# Reading a minibinder interface on peptide deformylase

The target is bacterial peptide deformylase, which removes the formyl group from newly made proteins, and the binder is a 64-residue minibinder.

Target sequence: MILRIRTYPDPVLRRRAVPVEGVDERIRRLLDDMLETMYAAPGIGLAAPQVGESLRVIVADVSEEKNAPLRMVNPEITWRSQTTAVAEEGCLSLPEIYGEVERPEAVEVRYLDETGAERTLRAEGLLARCLQHEIDHLDGVLFVDRLSPVRRSVLLRRYGKLRRQRTPAKV

Starting binder: NSEDEFFRFLRYLRSKGYKTYLMYRHFKAVFRLVIKDGKGRKFVYEAKKYSELLEYAKEFLASQ

Structure prediction before any mutation:
Amino acid sequence: MILRIRTYPDPVLRRRAVPVEGVDERIRRLLDDMLETMYAAPGIGLAAPQVGESLRVIVADVSEEKNAPLRMVNPEITWRSQTTAVAEEGCLSLPEIYGEVERPEAVEVRYLDETGAERTLRAEGLLARCLQHEIDHLDGVLFVDRLSPVRRSVLLRRYGKLRRQRTPAKV
Amino acid sequence: NSEDEFFRFLRYLRSKGYKTYLMYRHFKAVFRLVIKDGKGRKFVYEAKKYSELLEYAKEFLASQ
Repeated sequence: MILRIRTYPDPVLRRRAVPVEGVDERIRRLLDDMLETMYAAPGIGLAAPQVGESLRVIVADVSEEKNAPLRMVNPEITWRSQTTAVAEEGCLSLPEIYGEVERPEAVEVRYLDETGAERTLRAEGLLARCLQHEIDHLDGVLFVDRLSPVRRSVLLRRYGKLRRQRTPAKV
Repeated sequence: NSEDEFFRFLRYLRSKGYKTYLMYRHFKAVFRLVIKDGKGRKFVYEAKKYSELLEYAKEFLASQ
């Protein structure tokens, strides 16, 4: 099922998401619906708060064929590289807004998969950036929060203008 | 496969002193590759497939 993507300033995007106690059929359905929603948007990552669920659940797929989905429950970054890179990020919850964000180039993530099994993944490059971006959502952090206050203000003002242009006289 | 070849080529570019950054642009539904040389020049390529970006990156290096 395609879920509704919540956009800034929806309050759900600012809440600290709660851990999942167990991976059951409801959580597996949420993971599948989030993947379908992510692919249709289109995107390479999605966090449960972006679909109105304040749970520590994310999905990602950076493959060109859209055939390597990651399903992550209660993800936790357990290691970050000391090396960082600055690269442009966008977010489905801030349509058409992009900004350059400095992040560690590589991370190690511990999580539960869709079977409830513990996994550890070492990620670098685009995938590492994507996973950090999605995990930030679980803490109520948007990528614009990692920019200077001036740049954040500029981007959010631009977003507000674009948002009004998309919904002129429509209810 | 072409995805593995692309990432191997990016590692090769980095070994030659280039900085490479890969990102996804939701609005255009494309991947964006940025290559920076040691002189501060920036080269930007966009494509839906890593195989297309690989061709651009090979052509970039050949032009150096």

All structures and binding outcomes here come from computation, and none from experiment.

The binder's first strand lays Tyr21, Leu22, Met23 and Tyr24 against target Ala87, Leu126, Glu88 and Ile44, respectively. In the following loop, binder His26 hydrogen-bonds to the backbone of target Pro42. Binder Arg25 and Arg32 form salt bridges with target Glu88, while binder Lys49, Tyr50 and Ser51 gather around target Glu64.

Each trial mutates the baseline, the best design so far. Mutated residues always belong to the binder.

## Trial 1

Problem: What do Leu22→Pro in the first strand and Lys42→Leu in the third do to predicted binding?

Solution: It is greatly reduced, and no reliable bound structure emerges. Leu22 rests on target Leu126 in the baseline, whereas Lys42 only grazes target Glu100. Proline lacks a backbone NH and may disrupt the strand, though the two mutations cannot be separated.

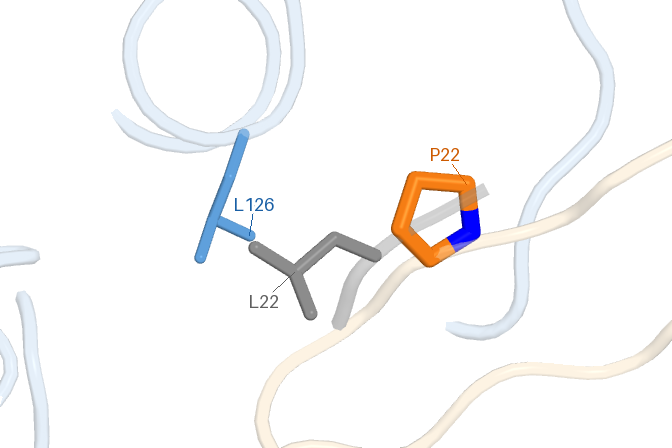
Leu22→Pro beside target Leu126, with the old side chain gray, the new one orange and target residues blue. Only one of the repeated predictions is pictured each time, with dashes for its possible hydrogen bonds; the description keeps to bonds found in a majority of the models.

## Trial 2

Problem: How does the design fare with Glu3→Lys in the first helix, Met23→Asp in the first strand, and the loop mutations His26→Met and Phe27→His?

Solution: It scores far below the baseline, with its placement uncertain. Aspartate would put a negative charge where Met23 lies against target Glu88. Methionine cannot reproduce His26's side-chain hydrogen bond to target Pro42. Either could hurt, as could altering Glu3 beside target Ser63 or Phe27 beside target Glu96.

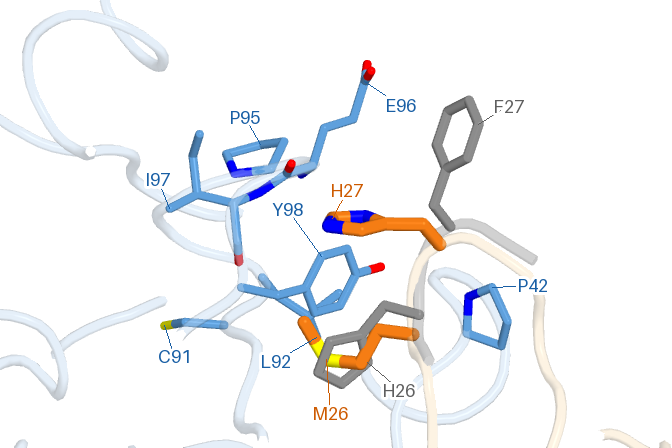
His26→Met and Phe27→His, overlaid on the baseline pose near target Pro42, Leu92, Glu96 and Tyr98.

## Trial 3

Problem: What follows from Leu22→Val in the first strand and Lys49→Arg in the loop before the second helix?

Solution: Predicted affinity rises, and this becomes the baseline. Lys49 forms a salt bridge with target Glu65, but arginine's broader charged group engages Glu64 as well. Val22 keeps little contact with target Leu126, although valine generally suits strands. Binder Tyr21 gains a hydrogen bond to target Glu88, while binder Arg25 loses its salt bridge there. Either mutation could underlie the gain.

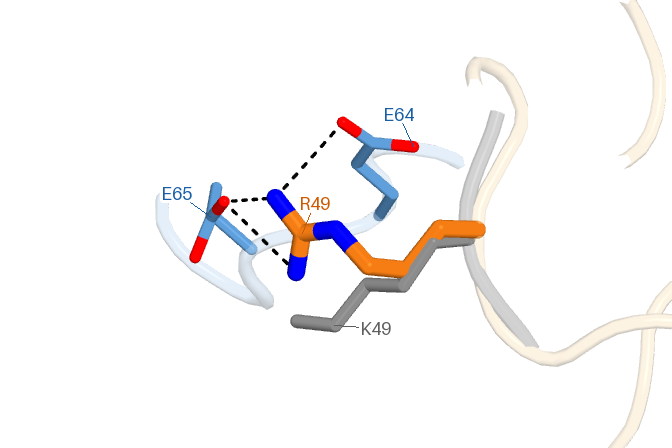
Lys49→Arg beside target Glu64 and Glu65.

## Trial 4

Problem: What happens with Arg14→Val in the first helix, Tyr21→Thr in the first strand, and Ala29→Ser and Phe31→Tyr in the second strand?

Solution: Predicted binding is sharply reduced, leaving no dependable pose. Valine cannot keep Arg14's salt bridge to target Glu105, and threonine probably falls short of Tyr21's reach to target Glu88. The other mutations add hydroxyls near target Pro42 and Leu126, both nonpolar. The individual costs are unknown.

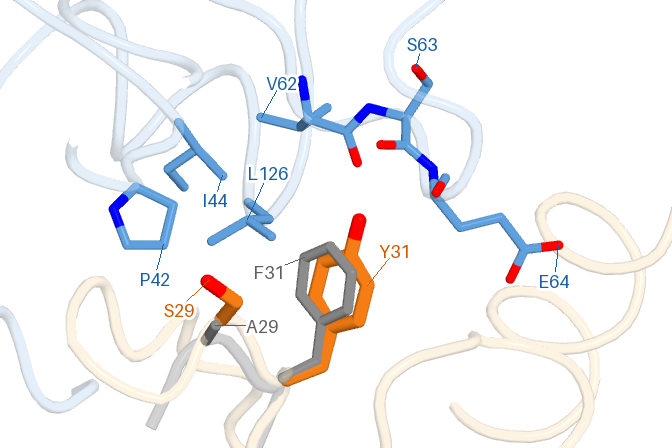
Phe31→Tyr and Ala29→Ser, overlaid on the baseline pose near target Pro42, Ile44, Glu64 and Leu126.

## Trial 5

Problem: How do Tyr24→Ile and Arg25→Ile in the first strand combine with the loop mutations Phe27→Leu and Arg49→Phe?

Solution: The variant scores well below the baseline and has no convincing bound arrangement. It gives up the Tyr24 ring that covers target Pro42, Gly43 and Ile44, along with the charge that pairs Arg49 with target Glu64 and Glu65. Arg25 and Phe27, both near target Tyr98, change too, so the cause remains open.

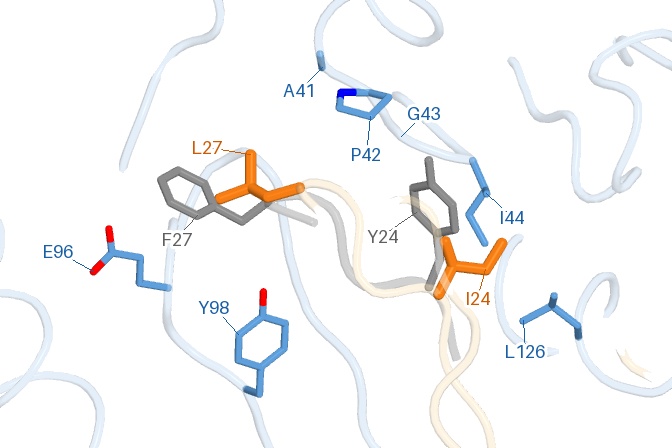
Tyr24→Ile and Phe27→Leu with target Pro42, Gly43, Ile44, Glu96 and Tyr98.

## Trial 6

Problem: What is the effect of Met23→His in the first strand with Arg49→Lys in the loop?

Solution: Predicted affinity falls steeply. His23 hydrogen-bonds to target Glu88 but loses methionine's packing against target Tyr98. Lys49 touches target Glu64 without either of arginine's salt bridges. Binder Arg25 regains its bridge to target Glu88, while binder Tyr21 loses hold of that residue. The new polar contacts apparently do not repay these losses.

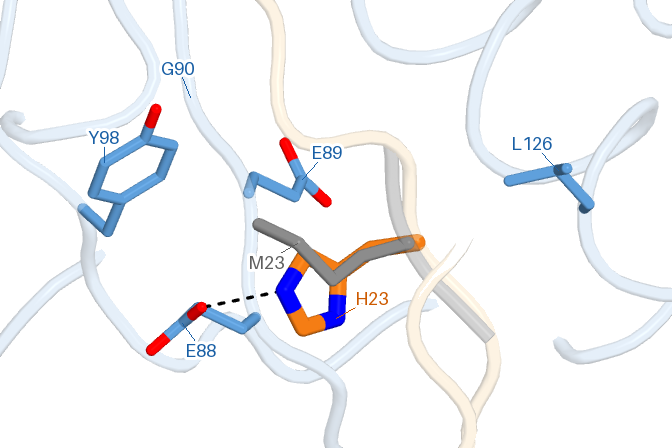
Met23→His near target Glu88, Gly90 and Tyr98.

## Trial 7

Problem: What comes of Tyr24→Leu in the first strand and Tyr50→Asp in the second helix?

Solution: Predicted binding is heavily reduced, and the binder cannot be placed reliably. Leucine lacks Tyr24's flat surface for the target's Pro42–Ile44 stretch. Tyr50 hydrogen-bonds to the backbone of target Val62 and lies against target Glu64, which could repel the shorter, acidic aspartate. Either ring, or both, may be needed.

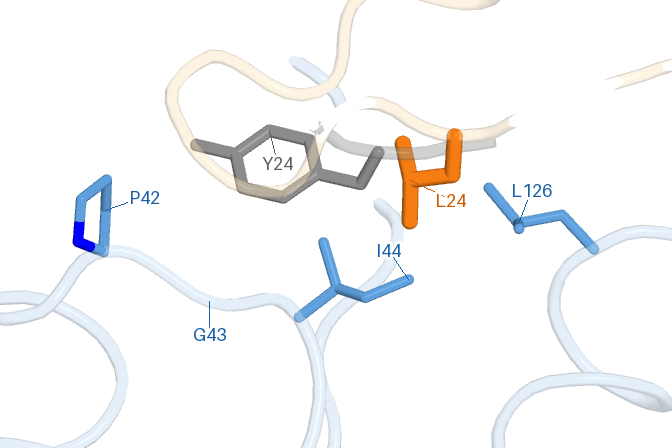
Tyr24→Leu beside target Pro42, Gly43, Ile44 and Leu126.

## Trial 8

Problem: Where does the design land with the helix mutations Glu3→Ala, Arg14→Tyr and Ser51→Val, plus Lys48→Arg in a loop?

Solution: It scores far below the baseline, without a trustworthy pose. Glu3, Lys48 and Ser51 only brush the target's Val62–Glu64 loop. The clearest casualty is Arg14's salt bridge to target Glu105, which neutral tyrosine cannot form. That makes it a plausible cause, though not an isolated one.

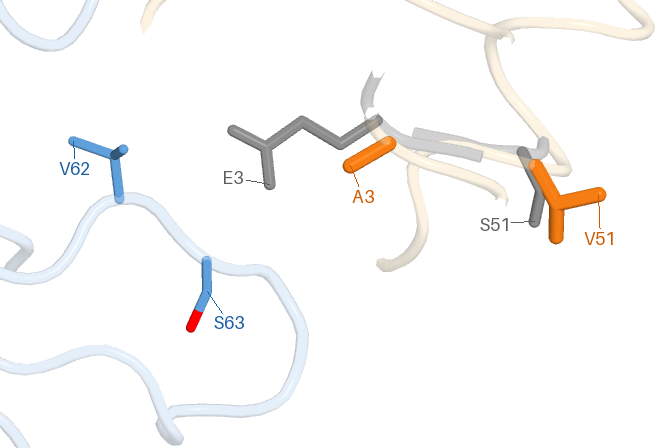
Glu3→Ala and Ser51→Val near target Val62 and Ser63.

## Trial 9

Problem: How does predicted affinity respond to Glu3→Lys in the first helix and Met23→Leu in the first strand?

Solution: It falls a long way, and the bound position is unresolved. Glu3 makes only glancing contact with target Val62 and Ser63, whereas Met23 fits against target Glu88 and Tyr98. Branched leucine may fit less well than flexible methionine, but the charge reversal at position 3 could also be responsible.

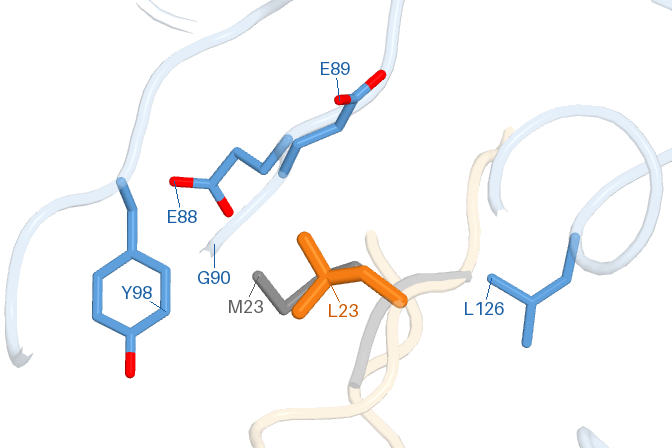
Met23→Leu, overlaid on the baseline pose near target Glu88, Gly90 and Tyr98.

## Trial 10

Problem: What do the neighboring second-strand mutations Phe31→Leu and Arg32→Leu do?

Solution: Predicted binding is much reduced, with no credible complex. Phe31 spans target Glu64 and Leu126, a gap that leucine may not fill. Removing Arg32's charge also rules out its salt bridge with target Glu88. Both losses could contribute.

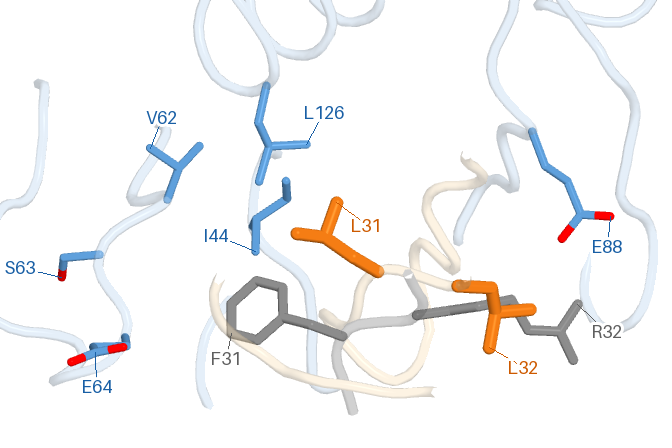
Phe31→Leu and Arg32→Leu with target Glu64, Glu88 and Leu126.

## Trial 11

Problem: What results from Arg14→Tyr in the first helix and His26→Met in the loop after the first strand?

Solution: The pair scores far below the baseline, and its docking is uncertain. Arg14's salt bridge to target Glu105 and His26's hydrogen bond to the backbone of target Pro42 both lose the groups that make them. Methionine might still touch target Leu92, but greasy contact probably cannot replace these polar anchors.

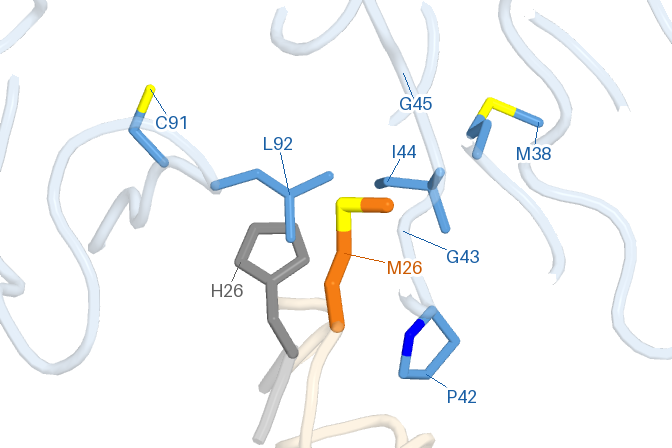
His26→Met, overlaid on the baseline pose near target Pro42, Cys91 and Leu92.

## Trial 12

Problem: How does the binder respond to Tyr21→Phe in the first strand and Phe31→Leu in the second?

Solution: Predicted affinity falls markedly, and no firm pose is found. Phe21 retains a ring that could lie on target Ala87, but lacks the hydroxyl for hydrogen bonding to target Glu88. Leu31 again removes the ring beside target Leu126. Since trial 10 shares that mutation, the hydroxyl's own importance is unsettled.

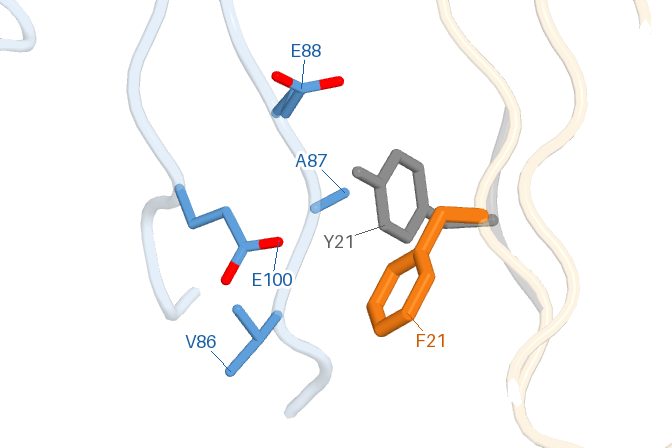
Tyr21→Phe near target Val86, Ala87, Glu88 and Glu100.

## Trial 13

Problem: What do Lys19→Arg and Arg25→Val, both in the first strand, do to predicted binding?

Solution: It is improved, and both mutations enter the baseline. Position 19 has no consistent target contact before or after, and Val25 only skims target Tyr98, where Arg25 packs. The contacts do not explain the gain. Valine may steady the strand, but that is conjecture.

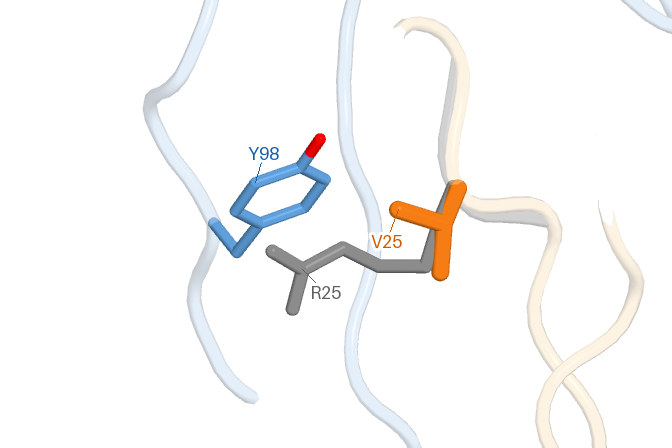
Arg25→Val beside target Tyr98.

## Trial 14

Problem: What is the result of Lys39→Ser in a loop and Ala47→Ser in the third strand?

Solution: Predicted binding is essentially unchanged, so the baseline stays. Neither position engages the target steadily with its old or new side chain, which probably explains why small polar residues are tolerated here.

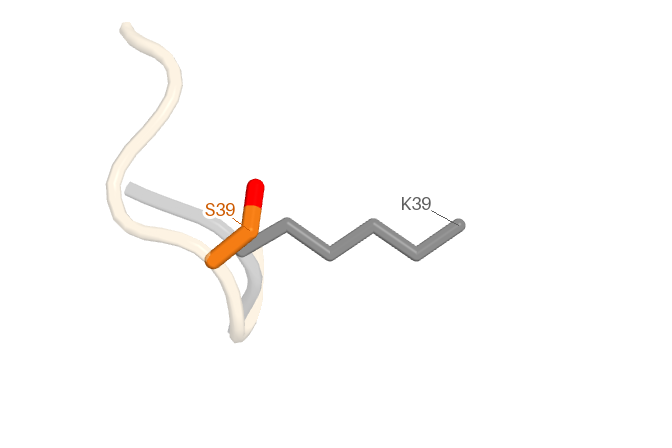
Lys39→Ser, with no target residue close enough to be drawn.

## Trial 15

Problem: How do Glu3→Met, Arg8→His and Arg11→Lys in the first helix fare with Arg49→Met in the loop?

Solution: Predicted affinity rises, and all four are carried forward. Met3 packs against nonpolar target Val62, which Glu3 only grazes. Lys11 turns a faint contact with target Glu124 into a salt bridge, and binder Phe7 now meets target Leu126. Position 8 still has no steady contact. Met49 stays against target Glu64 but gives up the bridge to Glu65. Closer engagement of the first helix may outweigh that loss, though no single mutation can be credited.

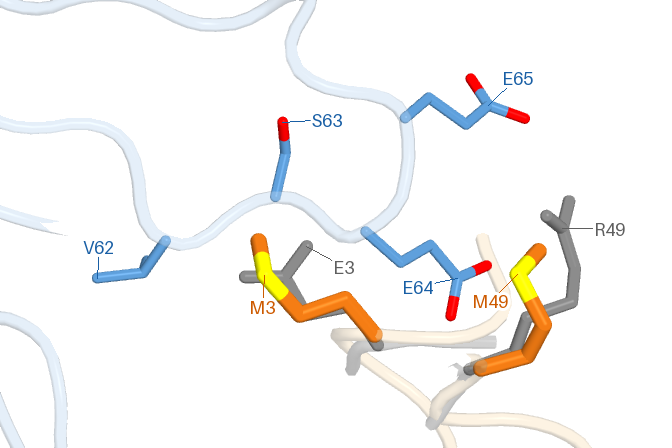
Glu3→Met and Arg49→Met with target Val62, Ser63, Glu64 and Glu65.

## Trial 16

Problem: What happens with Phe27→Arg in the loop after the first strand and Phe43→His in the third strand?

Solution: The variant scores about level with the baseline and is not kept. Phe27 packs against target Tyr98, while Arg27 only brushes it and target Glu96. Binder His26 also loses a backbone hydrogen bond to target Tyr98. Position 43 has no steady target contact either way. These contacts with Tyr98 appear dispensable in this setting.

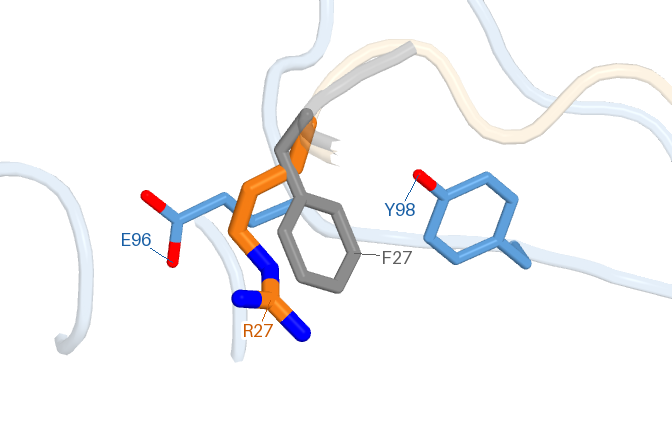
Phe27→Arg beside target Glu96 and Tyr98.

## The resulting design

The best design comes from trial 15 and carries Glu3→Met, Arg8→His, Arg11→Lys, Lys19→Arg, Leu22→Val, Arg25→Val and Lys49→Met. It scores far above the start, with a confidently predicted interface.

Final binder: NSMDEFFHFLKYLRSKGYRTYVMYVHFKAVFRLVIKDGKGRKFVYEAKMYSELLEYAKEFLASQ

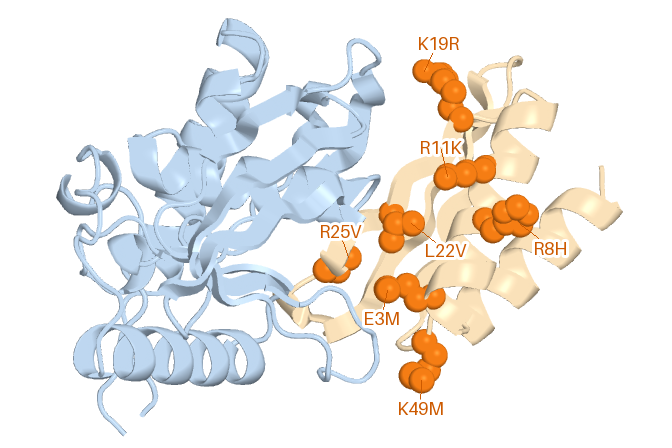
The whole final complex, with the target pale blue, the binder pale orange and side chains that differ from the start as orange spheres.

## What this target wants

Every trial combines mutations, so preferences at single positions are inferences. The predictions favor aromatic rings at binder positions 21, 24, 31 and 50: Tyr21 on target Ala87 and Glu88, Tyr24 across target Pro42–Ile44, Phe31 against target Leu126, and Tyr50 along target Val62 and Glu64. They also favor flexible binder Met23 against target Glu88 and Tyr98, and binder His26 hydrogen-bonded to the backbone of target Pro42.

Around this core, the favored design pairs binder Lys11, Arg14 and Lys36 with target Glu124, Glu105 and Glu100, respectively. Binder Met3 and Phe7 add nonpolar packing on target Val62 and Leu126. Binder position 49 accepts arginine or methionine against target Glu64, and positions 25 and 27 appear adaptable.

The predictions argue against proline in the binder's first strand, aspartate beside target Glu64 or Glu88, shrinking the core rings, replacing binder Met23 or His26, and removing the charge of binder Arg14.